User: The target is a DRTGG domain-containing protein from an Erysipelotrichaceae bacterium.

Target sequence: MKLQSMIGLLQATPVTVNDPYIAFKEYLYVSCTDLMSDALAMICTNPAQTILLTGLANGQALRTAEMMDINVIILCRNKTLSEDNIDLATSMEMNVFTTSLPMFEAVGVLYKEGLKTATRNDDQNI

Starting nanobody: QVQLVESGGGLVRTGGSLRLSCAASGSGAAIVEAKWYRQAPGLQREWIATIWKLFSPRYASSVEGRFTGSRENEETVYLYLNNLEPEDTAVYYCEVLILKSRETYWGQGTQVTVSS

Modelled complex:
């Protein structure tokens, strides 16, 4: 699914966009967690086609996405970033959006459209 | 070759409104991202708004709720300046990223002057 379509379905709004061309990129997988150690344990997927979906709007979430080579974060429940964290996201070239949806509903929308968990065995098993 | 034309500046009273325009011309001049900046005399250039082709616009806190960005078409964006204050007096600049060329262009700026 193109990111543009995902953002439209979630009615998500930009917190910061460092590459406006990501609107045309395809994403197939969702890493969905508020526990960043669990997100890192899912690193066996295709990070270039994976988004991080989380309710944690902080520097740890940004650093975790960077370590996973994920370039898109979608925040739940209208959470946003502080100015310091917007600066951090910019330094990483991270793209961050926010949706009013709670995590379960955001996952439900994306799952219905055929997106898969980042831990699927389509490419690799641990 | 893309050319960028800014317009819509002028003199307006406090509480007045203006519509700034940023228009790209030339073959393949579709705008993917337009950033609006302003610079008052003796101050640093300040980012005020970003208008994307495919995402909702974003605003600096200093202008949020008063300024509204929109797209007229693929080549033209507007910035509506409402409830203007003397502090909004500046030269307003548009920087555009062109979809096909992936190149950025700047306008020469348009003067906005808000009188008491």
């Amino acid at each position: 699914m193109k990111l543009q379509s995902m953002i439209g379905l979630l009615q998500a709004t930009p917190v910061t966009v460092n590459d406006p061309y990501i609107a045309f990129k395809e994403y197939l997988y969702v890493s969905c967690t508020d526990l960043m150690s669990d997100a890192l344990a899912m690193i066996c997927t295709n990070p270039a086609q994976t988004i991080l979906l989380t309710g944690l709007a902080n520097g740890q979430a940004l650093r975790t996405a960077e370590m996973m080579d994920i370039n898109v974060i979608i925040l739940c429940r209208n959470k946003t970033l502080s100015e310091d964290n917007i600066d951090l996201a910019t330094s990483m070239e991270m793209n961050v959006f926010t949706t009013s949806l709670p995590m379960f509903e955001a996952v439900g929308v994306l799952y219905k459209e055929g997106l898969k968990t980042a831990t699927r065995n389509d490419d690799q098993n641990i | 070759q893309v050319q960028l034309v800014e317009s819509g500046g002028g003199l307006v009273r406090t509480g007045g409104s203006l519509r700034l325009s940023c228009a790209a011309s030339g073959s393949g001049a579709a705008i993917v991202e337009a950033k609006w900046y302003r610079q008052a005399p003796g101050l640093q250039r300040e980012w005020i708004a970003t208008i994307w082709k495919l995402f909702s616009p974003r605003y600096a806190s200093s202008v949020e709720g008063r300024f509204t960005g929109s797209r007229e078409n693929e080549e033209t964006v507007y910035l509506y300046l409402n409830n203007l204050e003397p502090e909004d007096t500046a030269v307003y600049y548009c920087e555009v990223l062109i979809l096909k060329s992936r190149e950025t262009y700047w306008g020469q700026g348009t003067q906005v002057t808000v009188s008491s």

All structures and binding outcomes here are computed predictions, not measurements.

The first step combines E33Y and L54R, numbered sequentially along the chain. Binder Glu33 in CDR1 touches target Pro20, while Leu54 in CDR2 rests against target Gln4, Ala23 and Phe24. Is the variant predicted to outperform its parent at binding?

Model: No, it is predicted to underperform badly, and the starting design remains the parent. No reliable binding arrangement emerges. Added bulk or altered charge may be responsible, but neither mutation can be singled out.

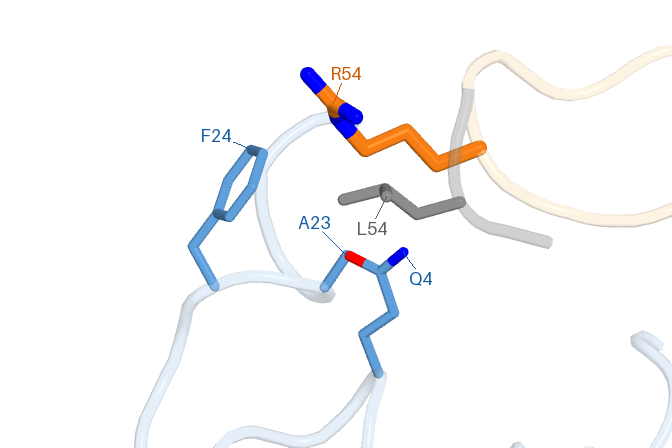
L54R is shown with the old side chain gray, the new one orange, and target Gln4, Ala23 and Phe24 blue. These views use one predicted model apiece and draw its polar contacts as dashes; the text goes by what most predictions agree on, which may be fewer bonds.

User: W52I and F55M both alter CDR2. Trp52 touches target Pro14 and Val17, which Phe55 also contacts along with Ile7, Ala23 and Phe97. How does the pair change predicted affinity?

Model: It probably lowers it, so the parent stays. The binder shifts, leaving Ile52 on target Pro20 and Met55 on target Val17. Binder Val32 and Lys53 gain contacts, but Glu33 and Leu54 lose some, and Arg58 loses its hydrogen bond to target Val15. One or both aromatic rings may be needed to seat the loop.

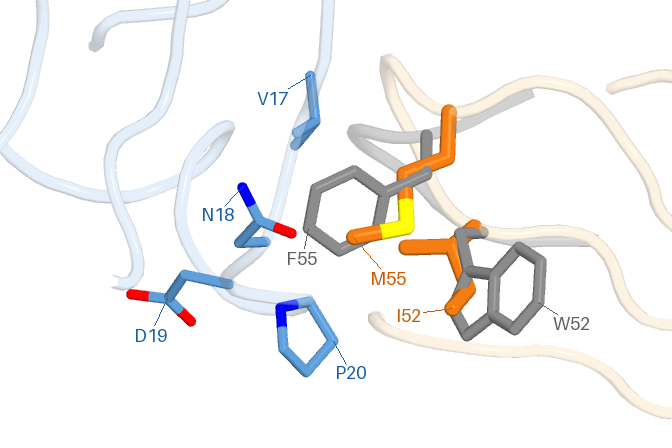
W52I and F55M appear by target Val17, Asn18, Asp19 and Pro20, with the parent overlaid on the new pose.

User: F55I alone replaces the ring touching target Ile7, Pro14, Val17, Ala23 and Phe97. Is the variant expected to bind less well than the parent?

Model: Yes, weaker binding is predicted, and the mutation is dropped. Ile55 reaches only target Val17 and Pro20. Binder Val32 picks up target Phe24, but the backbone hydrogen bonds from binder Ile98 and Leu99 to target Tyr21 disappear. Hydrophobicity apparently cannot substitute for phenylalanine's reach and flat shape.

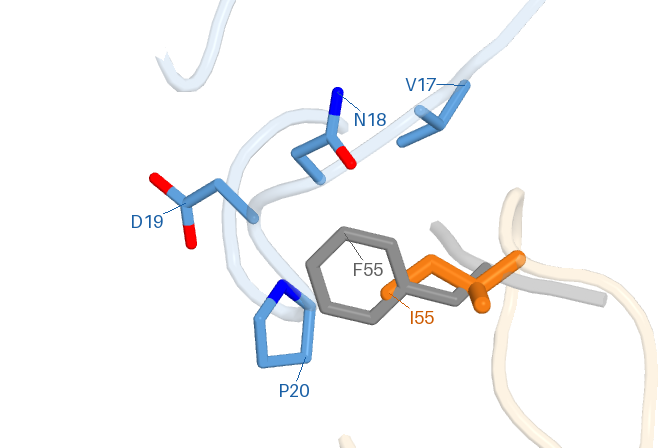
F55I appears by target Val17, Asn18, Asp19 and Pro20, with the parent overlaid on the new pose.

User: Next come V32L and K53L. Val32 in CDR1 touches target Tyr21, while Lys53 in CDR2 has no consistent partner. Is this variant expected to bind better than the parent?

Model: Yes, it is expected to outperform, and it becomes the parent. Leu32 spans target Pro20, Tyr21 and Phe24, while Leu53 makes no lasting contact. Fuller coverage of those rings is a plausible reason, although this step does not separate the mutations.

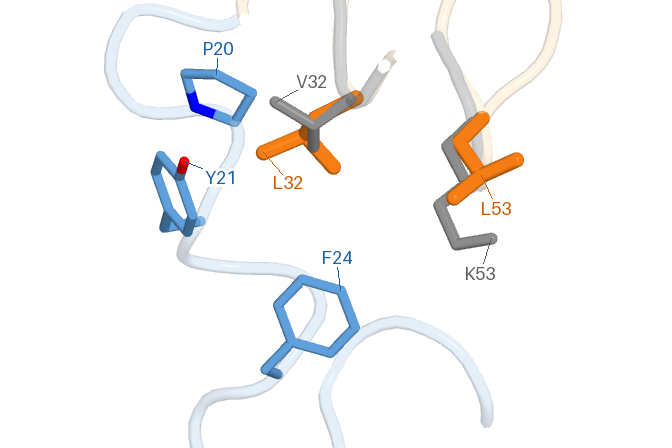
V32L and K53L are shown with target Pro20, Tyr21 and Phe24.

User: Arg58 in CDR2 lies against target Val15 and hydrogen-bonds to its backbone. Leu99 in CDR3 touches target Tyr21 and Phe24, with its own backbone hydrogen-bonded to that tyrosine. What do R58Y and L99Y together do to modelled affinity?

Model: They probably lower it sharply, and both are discarded. The binder cannot be placed with confidence. Rigid tyrosine rings might disturb the hydrogen bonds or packing at either site.

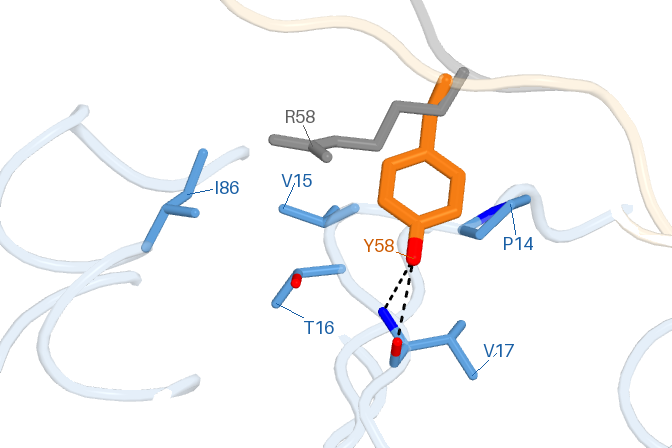
R58Y is shown with target Pro14, Val15, Thr16, Val17 and Ile86.

User: L97F changes a CDR3 leucine that touches target Tyr21. Is weaker binding predicted?

Model: Yes, far weaker binding is expected, so Leu97 stays. There is no dependable complex to inspect, but a phenyl ring may be too bulky beside the target's tyrosine.

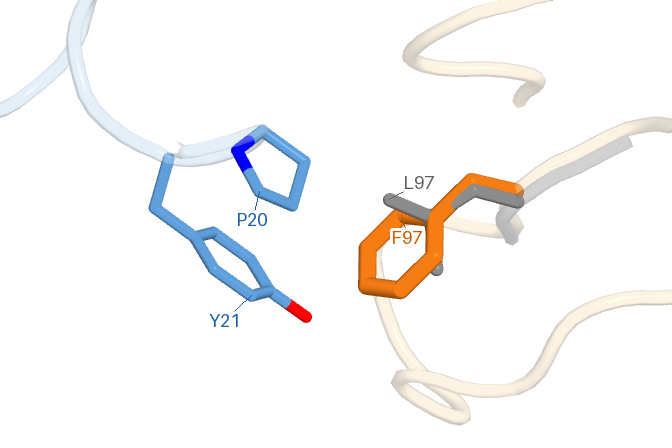
L97F is shown with target Pro20 and Tyr21.

User: E33M replaces the binder glutamate resting on target Pro20. Does this variant beat the parent in predicted binding?

Model: No, it is predicted to fall far short and is set aside. Its position on the target is uncertain, as with the variant containing E33Y. Glutamate's charge or polarity may matter, though its contact with proline does not explain why.

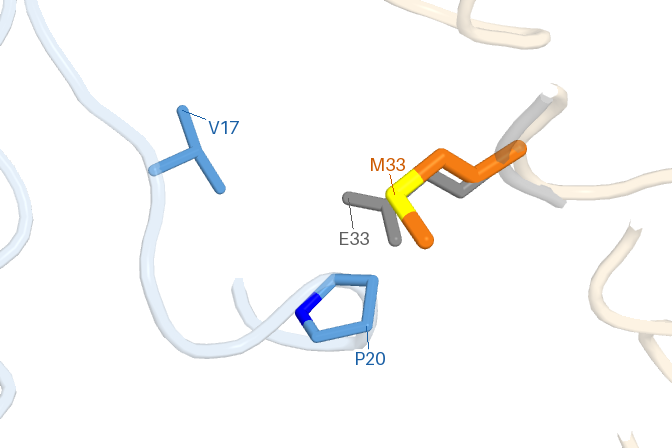
E33M is shown with target Val17 and Pro20.

User: L54A shortens the CDR2 side chain touching target Gln4, Ala23 and Phe24. How does computed affinity respond?

Model: It probably rises, and this variant becomes the parent. Ala54 retains only the contact with target Gln4. Leucine's other contacts seem dispensable, and a small side chain may let the loop settle with less crowding.

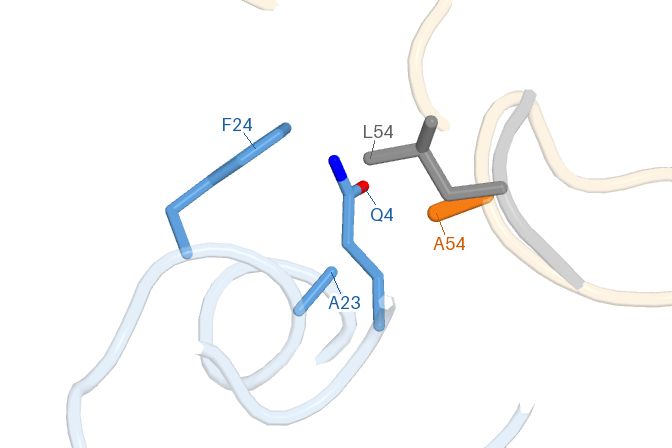
L54A is shown with target Gln4, Ala23 and Phe24.

User: K100E reverses the charge of a CDR3 residue with no persistent target contact. Is a loss of binding expected?

Model: No, better binding is predicted, and the mutation joins the parent. Glu100 also lacks a stable partner, but binder Leu97 now touches target Pro20. The benefit may be indirect, through loop shape or overall charge.

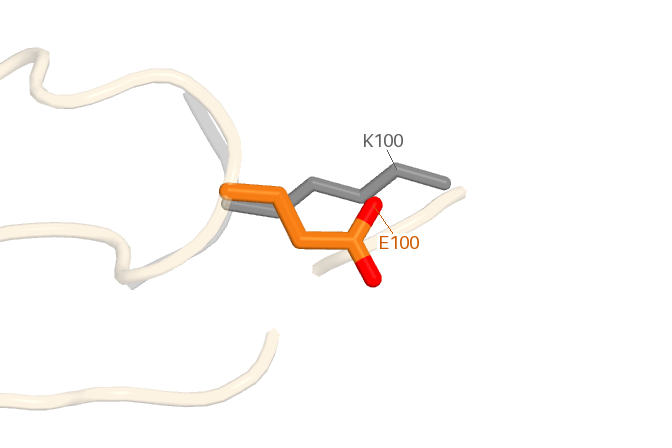
K100E is shown with no target residue near enough to draw.

User: F55W enlarges the binder ring that meets target Ile7, Pro14, Val17, Ala23 and Phe97. Is it predicted to outperform the parent?

Model: No, it is predicted to bind less well, so Phe55 stays. Trp55 adds target Leu3 and Gln4 and keeps the other partners except Val17. Since isoleucine also fares worse, this hydrophobic patch seems best matched to phenylalanine's size and shape.

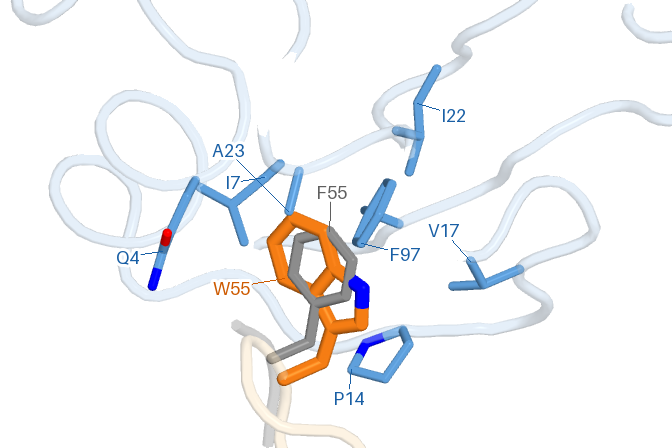
F55W is shown with target Gln4, Ile7, Pro14, Val17, Ile22, Ala23 and Phe97.

User: L32Y replaces the CDR1 leucine lying across target Pro20, Tyr21 and Phe24. How does it change predicted affinity?

Model: It probably lowers it greatly, and the parent is kept. No convincing bound structure results. A space that accepts valine or leucine may be too tight for tyrosine's ring and hydroxyl.

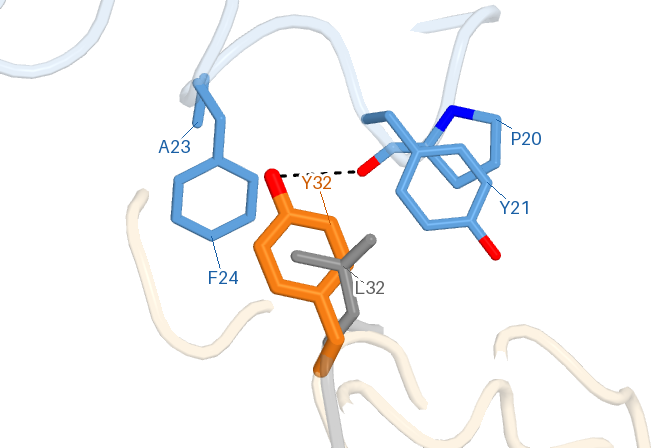
L32Y is shown with target Pro20, Tyr21, Ala23 and Phe24.

User: Now L32Y comes with R102M. Binder Leu32 touches target Pro20, Tyr21 and Phe24, and Arg102 in CDR3 leans on the same tyrosine. Is this variant predicted to bind less well than the parent?

Model: Yes, much weaker binding is expected, and neither mutation is kept. The binder's placement is again unresolved. R102M does not rescue L32Y, and its own effect remains unknown.

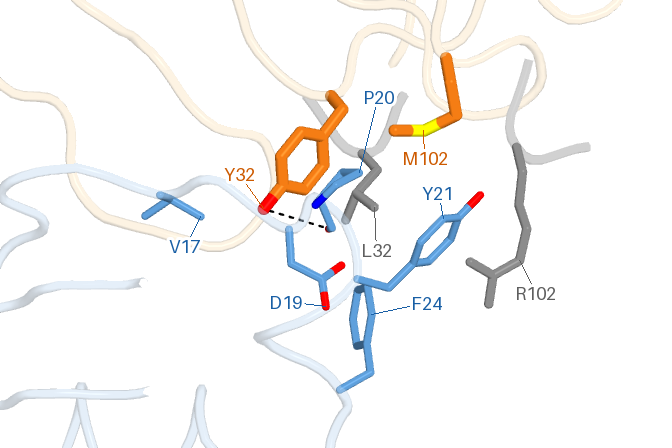
L32Y and R102M are shown with target Val17, Asp19, Pro20, Tyr21 and Phe24.

User: L99I alters the CDR3 leucine that contacts target Tyr21 and Phe24 and makes a backbone hydrogen bond to the former. Does it surpass the parent in modelled binding?

Model: No, they are predicted to perform alike, so Leu99 stays. Ile99 keeps the hydrogen bond and the contact with target Phe24 but no longer nestles against Tyr21. The retained interactions may be the more important ones.

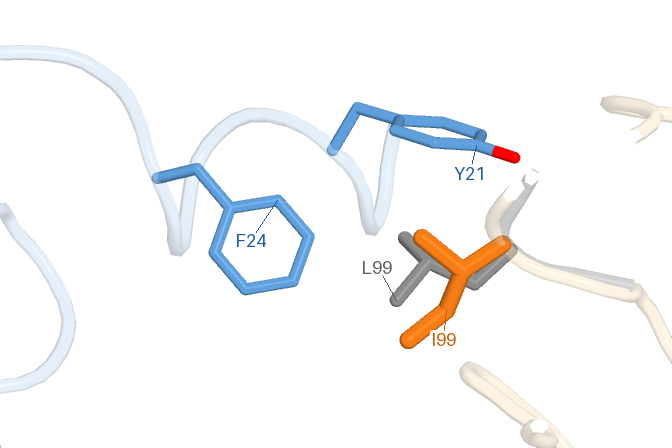
L99I is shown with target Tyr21 and Phe24.

User: I98W changes a CDR3 residue that engages target Tyr21 through a backbone hydrogen bond. What happens to computed affinity?

Model: It probably falls, and Ile98 is retained. Trp98 makes the same bond, so the contacts do not explain the decline. The large ring might affect the loop's conformation.

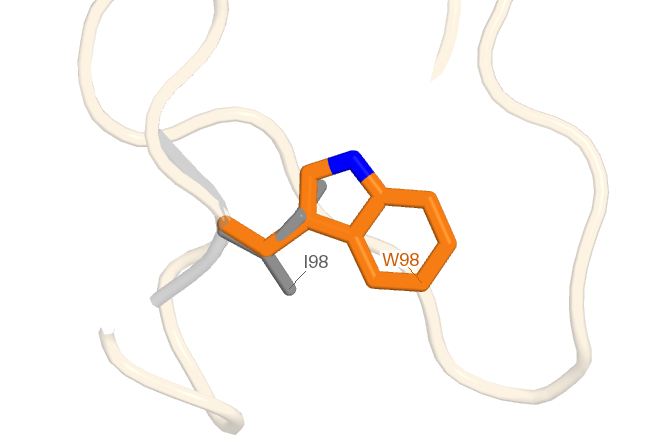
I98W is shown with no target residue near enough to draw.

User: L32D puts aspartate where binder Leu32 meets target Pro20, Tyr21 and Phe24. Is weaker binding expected?

Model: Yes, far weaker binding is predicted, and the parent stands. The modelling yields no trustworthy arrangement. Burying a short, charged side chain among those rings would likely cost both hydration and hydrophobic packing.

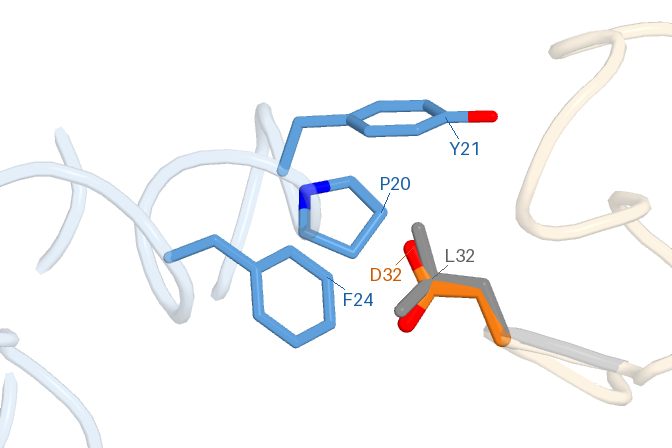
L32D appears by target Pro20, Tyr21 and Phe24, with the variant overlaid on the parent's pose.

User: Which design comes out best overall?

Model: The one carrying V32L, K53L, L54A and K100E. It is predicted to bind far better than the starting nanobody, with a confidently modelled interface.

Final sequence: QVQLVESGGGLVRTGGSLRLSCAASGSGAAILEAKWYRQAPGLQREWIATIWLAFSPRYASSVEGRFTGSRENEETVYLYLNNLEPEDTAVYYCEVLILESRETYWGQGTQVTVSS

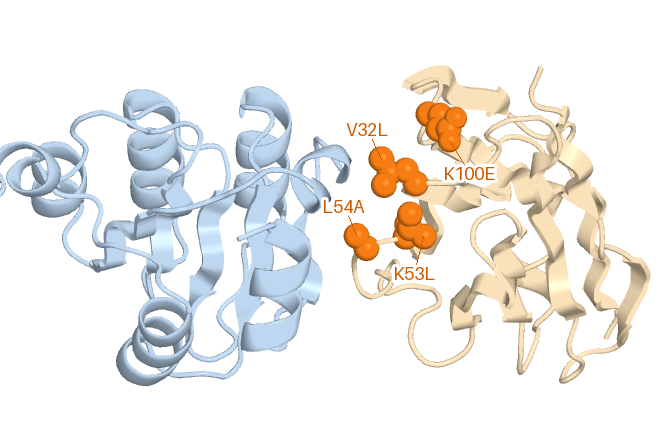
The final complex shows the target in pale blue and the binder in pale orange, with side chains that differ from the start as orange spheres.

User: What does this target want from a binder?

Model: The predictions favor well-fitted hydrophobic side chains on two neighboring patches. At target Pro20, Tyr21 and Phe24, they favor binder leucines at 32 and 97, and leucine or isoleucine at 99. The backbones of binder Ile98 and Leu99 hydrogen-bond to target Tyr21, and binder Glu33 is best kept beside target Pro20.

At target Ile7, Pro14, Val17, Ala23 and Phe97, they favor binder Phe55, with a small alanine next to it at 54. Binder Trp52, Arg58 and Arg102 complete the interface, though none is tested alone. Away from direct contact, glutamate is preferred to lysine at binder position 100.

The predictions argue against giving the binder tyrosine or aspartate at 32, methionine at 33, isoleucine or tryptophan at 55, or bulky aromatics at 97 and 98. Matching size and shape appears to matter more than adding hydrophobic bulk.